# Nanobody substitutions against a Bacillaceae helix-turn-helix protein

The binder covers a mostly helical surface made of two parts of the target, a helix-turn-helix domain-containing protein from Bacillaceae. One part is an acidic patch where a loop runs into a helix. The other is a face of the C-terminal helix, which mixes polar and hydrophobic side chains and ends in an acidic tail. The binder is a nanobody (VHH) of 113 residues, numbered sequentially rather than by an antibody scheme.

Target sequence: MSCKEEKLKQLGEKLKSLRKEKEVSLVEVGRSVDLSHNFLSEIERGKKEPSNNTLRLLSKYFDIDEDELFEIIDKVPLRAMELVEEHPELQKLLSQVKKKYGEDSNKINSVSQKIITMYQEFLDEED

Starting nanobody: QVQLQESGGGLVQPGGSLRLSCAASGTISSTNLLGWYRQAPGKERELVASILGRTLPTYAESVEGRFTISRDNVKNTLYLQMNSLKPEDTAMYYCRDHNGKSWGQGTQVTVSS

Predicted starting complex, target first:
């Protein structure tokens, strides 16, 4: 089983677990996310990859953080793409970081650690 | 509201090791920013380590290389492996969910000969 197939299977198992916990059928989920129960069954079995919008709708339906679903299949979180798309200054910053350090994983990790630390401090100030 | 509970503290000799655990009473998003803080008598509470999701941890300079933060999303548990403990590490250790704004009750770590 390829790495991608394993991740899609894990995603499907997570979604099936959430559906069973909520005690709903594939038909009921399908009505809420505008998908056929057959397609949802294929997703649960790891045979189909849902679109970004489908992942968002499923996360809303199951009342979970959508980023959990994106993480399972190693996709860039939709929120991260939207934030960057909406903010040219972040686009410029991230492009510059990639241009300068894109071939140096250690430098990229160091920059990322500094950004995470600043965000943590920002969150703590909100208390 | 998810409750956090620390465990694994205790009395240990210098150079020893302890593994702290922080269990959540319910599901915490696997992507939340979680951390360990500590407060020694007469000192301000300080960050020890943090982790965003399951990747890229950060550490206070005083513990880097000695402590390791990790997370088990299946068990909803945050860990702090503390090695090469020093008397300066003596403190009450607290688990923090930064996004959920939750603190644990704390677990005492005492490093003394």
């Amino acid at each position: 089983m390829s790495c991608k197939e394993e991740k899609l299977k894990q995603l499907g198992e997570k979604l099936k677990s959430l559906r069973k916990e909520k005690e709903v059928s594939l038909v009921e989920v399908g009505r809420s996310v505008d998908l056929s129960h057959n397609f949802l069954s294929e997703i649960e079995r790891g045979k189909k990859e849902p679109s970004n919008n489908t992942l968002r709708l499923l996360s809303k339906y199951f009342d979970i953080d959508e980023d959990e679903l994106f993480e399972i299949i190693d996709k860039v979180p939709l929120r991260a793409m939207e934030l960057v798309e909406e903010h040219p200054e972040l686009q410029k910053l991230l492009s510059q970081v990639k241009k300068k350090y894109g071939e140096d994983s250690n430098k990229i990790n160091s920059v990322s650690q500094k950004i995470i630390t600043m965000y943590q401090e920002f969150l703590d100030e909100e208390d | 509201q998810v409750q956090l509970q620390e465990s694994g503290g205790g009395l240990v000799q210098p150079g020893g090791s302890l593994r702290l655990s922080c269990a959540a009473s319910g599901t915490i998003s696997s992507t939340n920013l979680l951390g360990w803080y500590r407060q020694a008598p007469g000192k301000e509470r300080e960050l020890v380590a943090s982790i965003l999701g399951r990747t890229l941890p950060t550490y206070a300079e005083s513990v880097e290389g000695r402590f390791t933060i990790s997370r088990d999303n299946v068990k909803n548990t945050l860990y702090l492996q503390m090695n090469s403990l020093k008397p300066e590490d003596t403190a009450m250790y607290y688990c923090r969910d930064h996004n959920g704004k939750s603190w644990g009750q704390g677990t005492q770590v005492t490093v003394s000969s």

In the starting design, the binder's CDR1 lies against the acidic patch at target D65, D67 and E71. CDR2 mostly follows the C-terminal helix from N109 to Q120, framework residues meet Q120 and D124, and CDR3 reaches the tail as far as D127.

All structures here are models, and every effect on binding is a prediction drawn from them, not a measurement. Each step is compared with the baseline, the best design up to that point. Substitutions always refer to the binder.

## Step 1: R96->K

R96, in CDR3, forms a salt bridge with target D127. The R96->K variant is predicted to bind about as strongly as the baseline.

K96 pairs with both D124 and D127, while binder L56 loses its contact with target N109. Lysine preserves the positive charge, which is probably what matters beside these aspartates. The starting design remains the baseline.

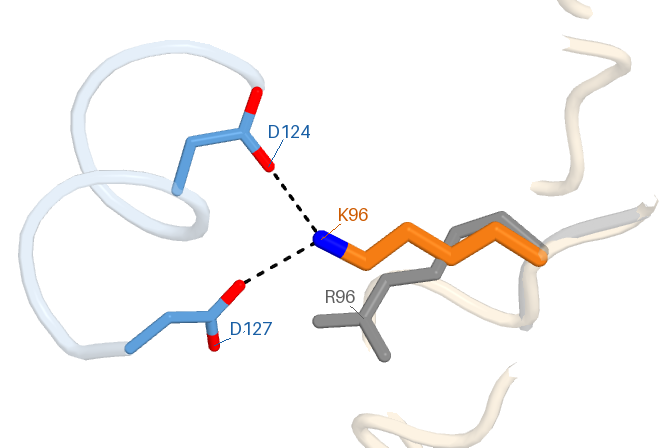
R96->K near target D124 and D127, with the old side chain in gray, the new one in orange and target residues in blue. Each close-up shows one of several predicted models, with close polar atoms joined by dashes; the discussion ignores those that don't recur across predictions.

## Step 2: R54->S

R54, in CDR2, lies against target E71 and forms a salt bridge with it. With R54->S, the modeled association with the target seems to hold.

The short serine makes no lasting contact with the target. The salt bridge therefore appears to contribute little, perhaps because an exposed ion pair gains little over leaving both charges in water. The substitution is not carried forward.

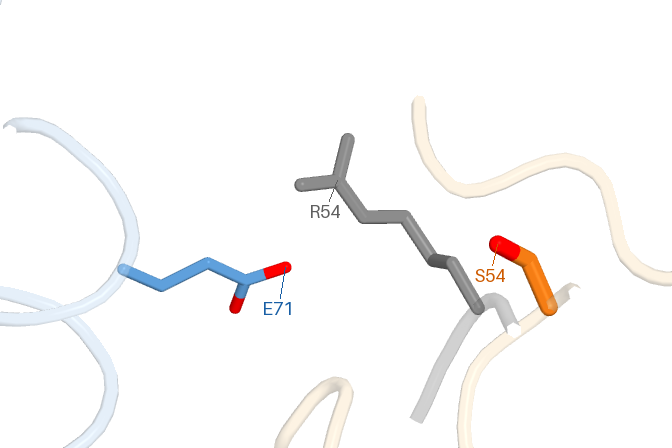
Close-up of R54->S with target E71.

## Step 3: T31->R + S50->Y

T31, in CDR1, rests against target D67, and S50, in CDR2, hydrogen-bonds to target Q120. For predicted binding, T31->R + S50->Y is highly detrimental.

The variant cannot be placed reliably on the target, so there are no new contacts to interpret. Both substitutions put a large side chain where a small one sat, which makes crowding plausible, but this step cannot separate their effects. Neither is kept.

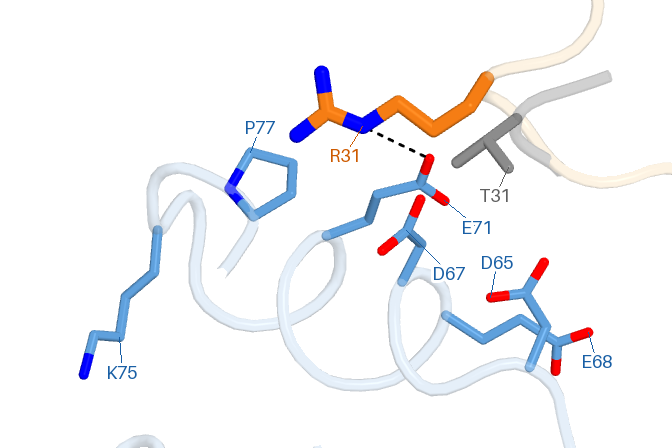
Close-up of T31->R with target D65, D67, E68, E71, K75 and P77.

## Step 4: H98->G

H98, in CDR3, sits against target Q120 and hydrogen-bonds to D124. Variant H98->G shows a gain in predicted affinity.

G98 only grazes target L123, and binder K101 loses its salt bridge with D127, but framework Y37 gains a hydrogen bond to Q120. Removing the imidazole may give Q120 room to meet Y37, or glycine may let the loop adopt a more comfortable shape. A residue that makes contacts can still stand in the way of a better arrangement. This variant becomes the baseline.

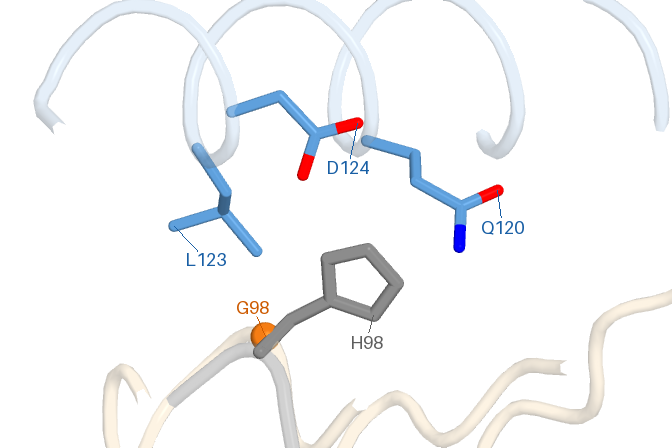
Close-up of H98->G with target Q120, L123 and D124.

## Step 5: T31->N

In the new baseline, T31 hydrogen-bonds to target D65 and rests against D67. Introduce T31->N and the prediction is no real shift in binding.

N31 makes only glancing contact with D65, D67, E68 and E71. The threonine's particular interactions seem dispensable, at least when another small polar residue takes its place. The baseline keeps T31.

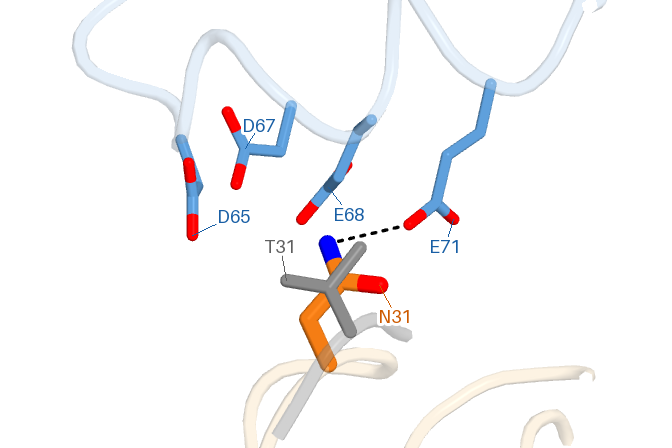
Close-up of T31->N with target D65, D67, E68 and E71.

## Step 6: R96->K

With G98 in place, R96 forms salt bridges with both target D124 and D127. Predicted binding after R96->K is on par with that of the baseline.

K96 keeps both partners, and binder K101 regains its salt bridge with D127 without an evident benefit. As in step 1, the two basic side chains look interchangeable here. The baseline is unchanged.

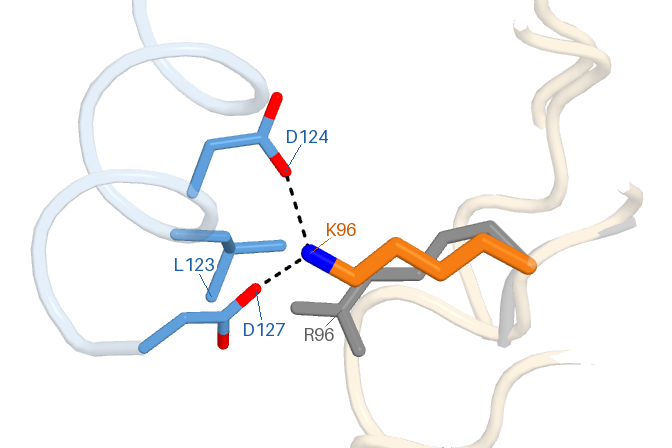
Close-up of R96->K with target L123, D124 and D127.

## Step 7: R54->S

R54 still forms its salt bridge with target E71 in the G98 baseline. With R54->S, the binder is again expected to bind about as strongly as the baseline.

S54 only brushes E71. Seeing the same result in a second background strengthens the inference that this ion pair is optional. R54 stays, since replacing it brings no predicted gain.

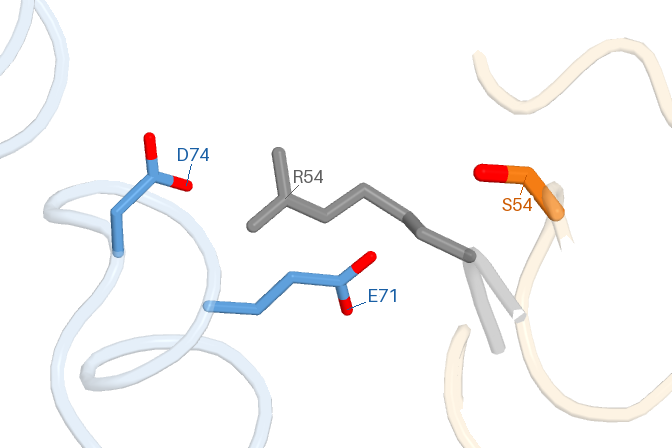
Close-up of R54->S with target E71 and D74.

## Step 8: S30->G + T58->V

S30, in CDR1, hydrogen-bonds to target E71, while T58, in CDR2, lightly contacts target Q113 and T117. With S30->G + T58->V, the modeled association seems to deteriorate.

G30 has no hydroxyl to offer and only skims E68 and E71. V58 settles against Q113 and I116, and binder T31 picks up target E68. Elsewhere, hydrogen bonds disappear from binder S50 to Q120, from N99 to Y119 and from K101 to the backbone of L123. The added packing apparently does not make up for the lost polar contacts, though neither substitution can be blamed individually. Both are dropped.

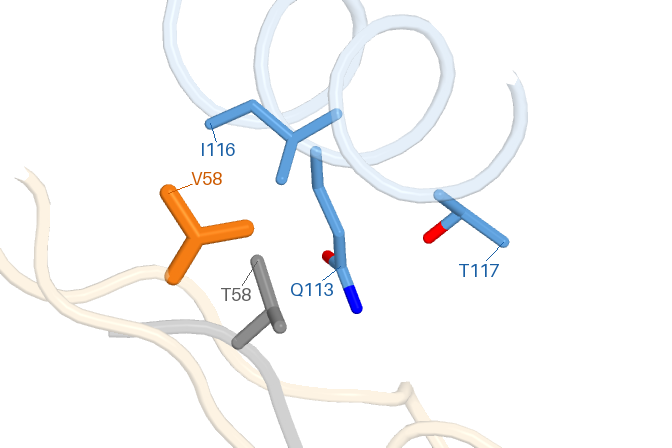
Close-up of T58->V with target Q113, I116 and T117.

## Step 9: T27->W + R96->K

T27, in CDR1, has no persistent contact with the target, and R96 pairs with target D124 and D127. For predicted binding, T27->W + R96->K is beneficial.

W27 lies across target D65, D67 and E68 and hydrogen-bonds to E71. K96 retains both salt bridges, and K101 recovers its own with D127. The binder gives up the S29 hydrogen bond to D65, the T31 contact with D67 and the S50 hydrogen bond to Q120.

Because R96->K alone is neutral on this same baseline, the tryptophan is the likely source of the gain. An indole can suit an acidic patch: its broad ring covers the aliphatic parts of the side chains, and its NH can donate to a carboxylate. Both substitutions enter the baseline.

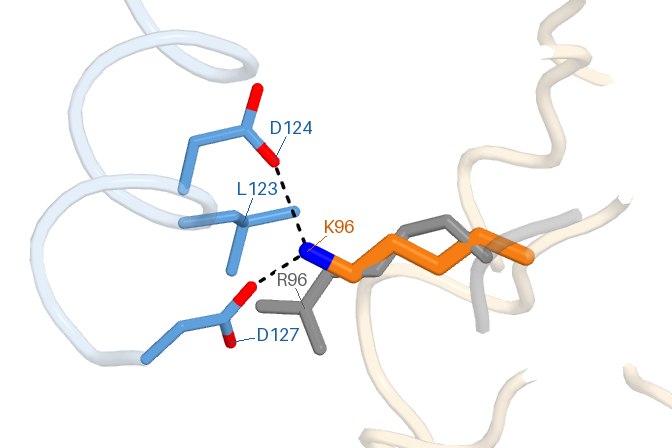
Close-up of R96->K with target L123, D124 and D127.

## Step 10: S50->D

S50 now has only slight contact with target Q120. Variant S50->D shows a large loss in predicted affinity.

The modeling yields no dependable bound arrangement, so any explanation is tentative. Aspartate may place a charge where it is poorly solvated, beside a helix that is already acidic toward its end. The serine's hydrogen bond cannot be the reason, since the baseline already lacks it. Together with step 3, this suggests that the position prefers a small, uncharged residue. S50 is retained.

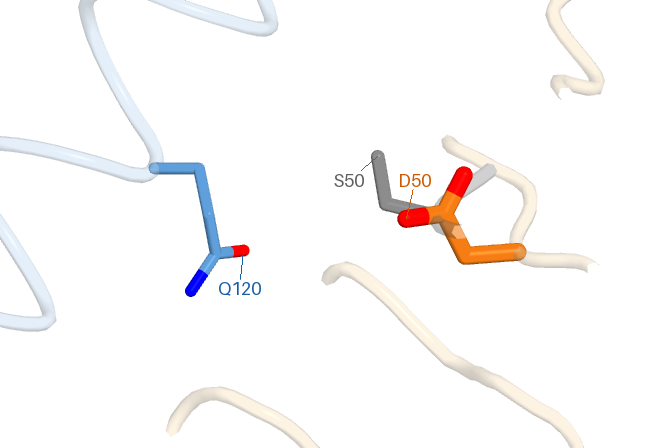
Close-up of S50->D with target Q120.

## Step 11: L56->Y + P57->L

In CDR2, L56 rests against target N109 and I116, and P57 makes a backbone hydrogen bond to target Q113. Introduce L56->Y + P57->L and the prediction is a steep decline in binding.

Y56 contacts Q113 and I116, but L57 has no stable hold on the target and the backbone bond is gone. Binder L33 loses I116, and K101 loses both its bond to the L123 backbone and its salt bridge with D127. These distant losses suggest that the larger side chains shift the nanobody along the helix, although either substitution could be responsible. The baseline stands.

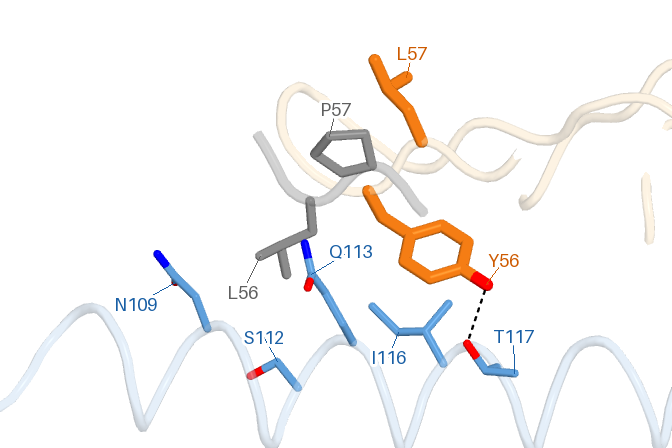
Close-up of L56->Y + P57->L with target N109, S112, Q113, I116 and T117.

## Step 12: S29->T + L33->V

In CDR1, S29 grazes target D67 and E71, while L33 nestles against target I116, Q120 and L123. Predicted binding after S29->T + L33->V is far worse than that of the baseline.

T29 remains marginal, near D65 and D67. V33 touches Y119, Q120 and L123 but no longer I116, and binder W27 loses its hydrogen bond to E71. Valine may be too short to span the hydrophobic strip from I116 to L123, but a disturbance of CDR1 by T29 cannot be excluded. Neither substitution is kept.

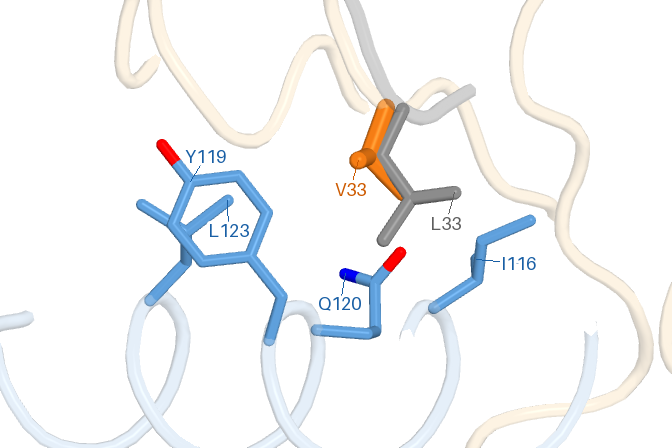
Close-up of L33->V with target I116, Y119, Q120 and L123.

## Step 13: T31->Y + K101->S

T31 lightly contacts target D67 and P77. K101, in CDR3, hydrogen-bonds to the backbone of target L123 and forms salt bridges with E126 and D127. The T31->Y + K101->S variant is predicted to bind much more weakly than the baseline.

Y31 presses against D67 and P77, while S101 loses hold of the target. Also lost are the W27 hydrogen bond to E71, the L33 contact with L123 and the K96 salt bridge with D124. Both ends of the interface change, so crowding in CDR1 and the missing charge in CDR3 are both candidate causes. The pair is discarded.

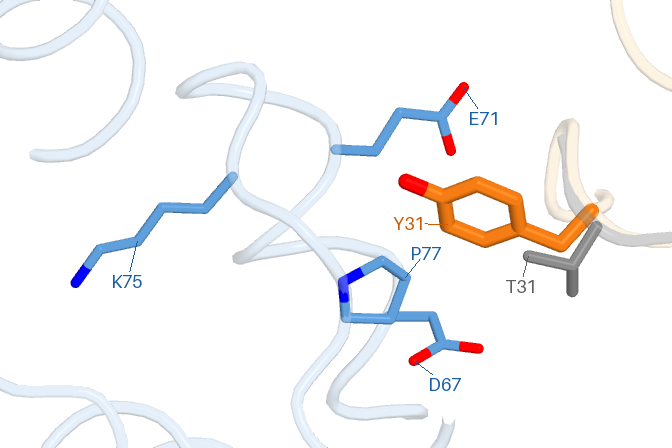
Close-up of T31->Y with target D67, E71, K75 and P77.

## Step 14: P57->T

P57 engages target Q113 through a backbone hydrogen bond. With P57->T, the modeled association seems to improve.

T57 keeps that bond, and its neighbors rearrange. Binder L56 gains Q113 and lets go of N109, while T58 gains I116 and L52 loses it. Releasing the proline ring's constraint probably lets CDR2 settle differently against the helix. Leucine here loses the backbone bond in step 11, albeit alongside Y56, so simply removing proline may not suffice. This variant becomes the baseline.

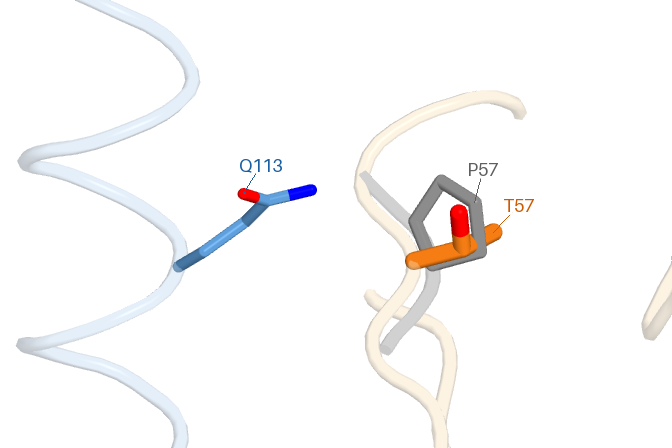
Close-up of P57->T with target Q113.

## Step 15: T31->Y

In this baseline, T31 makes only faint contact with target D67. For predicted binding, T31->Y alone is strongly detrimental.

Y31 again lies against D67 and P77. In CDR2, L52 regains I116 and L56 loses Q113, partly reversing the rearrangement of step 14. The added contacts do not explain the loss, but the ring may act as a wedge that displaces the binder. That would fit the tolerance of asparagine and the poor showing of the pairs containing R31 or Y31. It also means that step 13 cannot establish a need for K101. T31 stays.

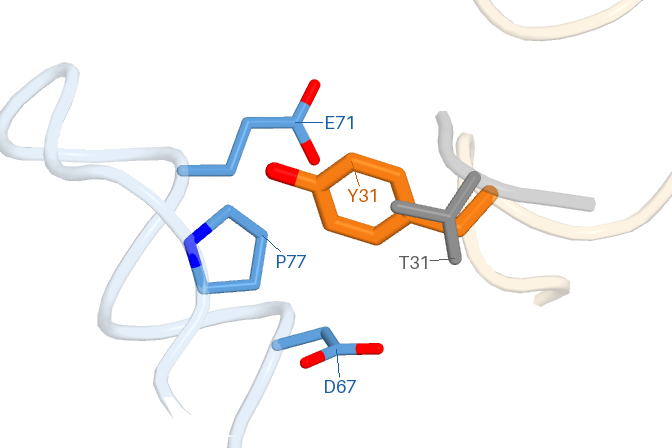
Close-up of T31->Y with target D67, E71 and P77.

## Step 16: L56->K

L56 fits against target S112, Q113 and I116. Variant L56->K shows a large drop in predicted affinity.

K56 hydrogen-bonds to N109 and still touches I116, but no longer sits against S112 or Q113. Binder T58 loses Q113 and I116, while L52 regains I116. This uncharged stretch of helix probably favors a compact hydrophobic side chain, and a hydrogen bond seems poor compensation for that fit. The result with Y56 is consistent with this reading. L56 is retained.

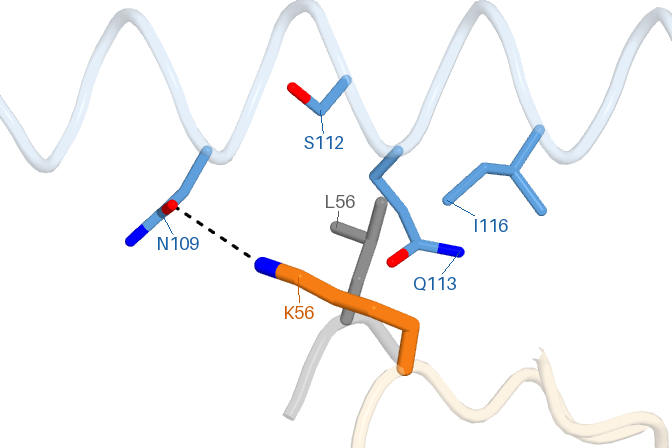
Close-up of L56->K with target N109, S112, Q113 and I116.

## The resulting design

The best design is the one from step 14, carrying T27->W + P57->T + R96->K + H98->G. It is predicted to bind far better than the starting nanobody, with moderate confidence in the modeled interface.

Final nanobody: QVQLQESGGGLVQPGGSLRLSCAASGWISSTNLLGWYRQAPGKERELVASILGRTLTTYAESVEGRFTISRDNVKNTLYLQMNSLKPEDTAMYYCKDGNGKSWGQGTQVTVSS

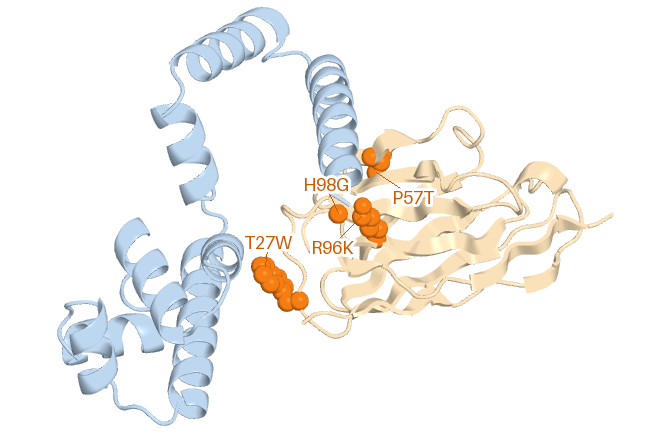
The whole final complex, with the target in pale blue, the binder in pale orange and side chains that differ from the start as orange spheres.

## What this target wants from a binder

On the C-terminal helix, the predictions favor close packing around target I116, Q120 and L123. Leucines at binder positions 33 and 56 supply much of it, with direct evidence for L56 and only paired evidence for L33. Framework L47 also covers Q120. Threonine is preferred to proline at 57, where the backbone bonds to Q113, and T58 rests against Q113 and I116. Glycine is preferred to histidine at 98, with Y37 hydrogen-bonding to Q120 and D124, and N99 to Y119.

At the acidic patch, the models favor tryptophan at 27 over target D65, D67 and E68, with S30 donating a hydrogen bond to E71. At the tail, either lysine or arginine at 96 serves to pair with D124 and D127. Other ion pairs look less important: R54 is replaceable by serine, and K101 is not among the final design's contacts.

The predictions argue against bulk at 31, aspartate and possibly large residues at 50, and lysine at 56. Positions 31 and 50 hardly engage the target in the later baselines, yet a single substitution at either can sharply weaken predicted binding, so small, uncharged side chains are the favored choice at both.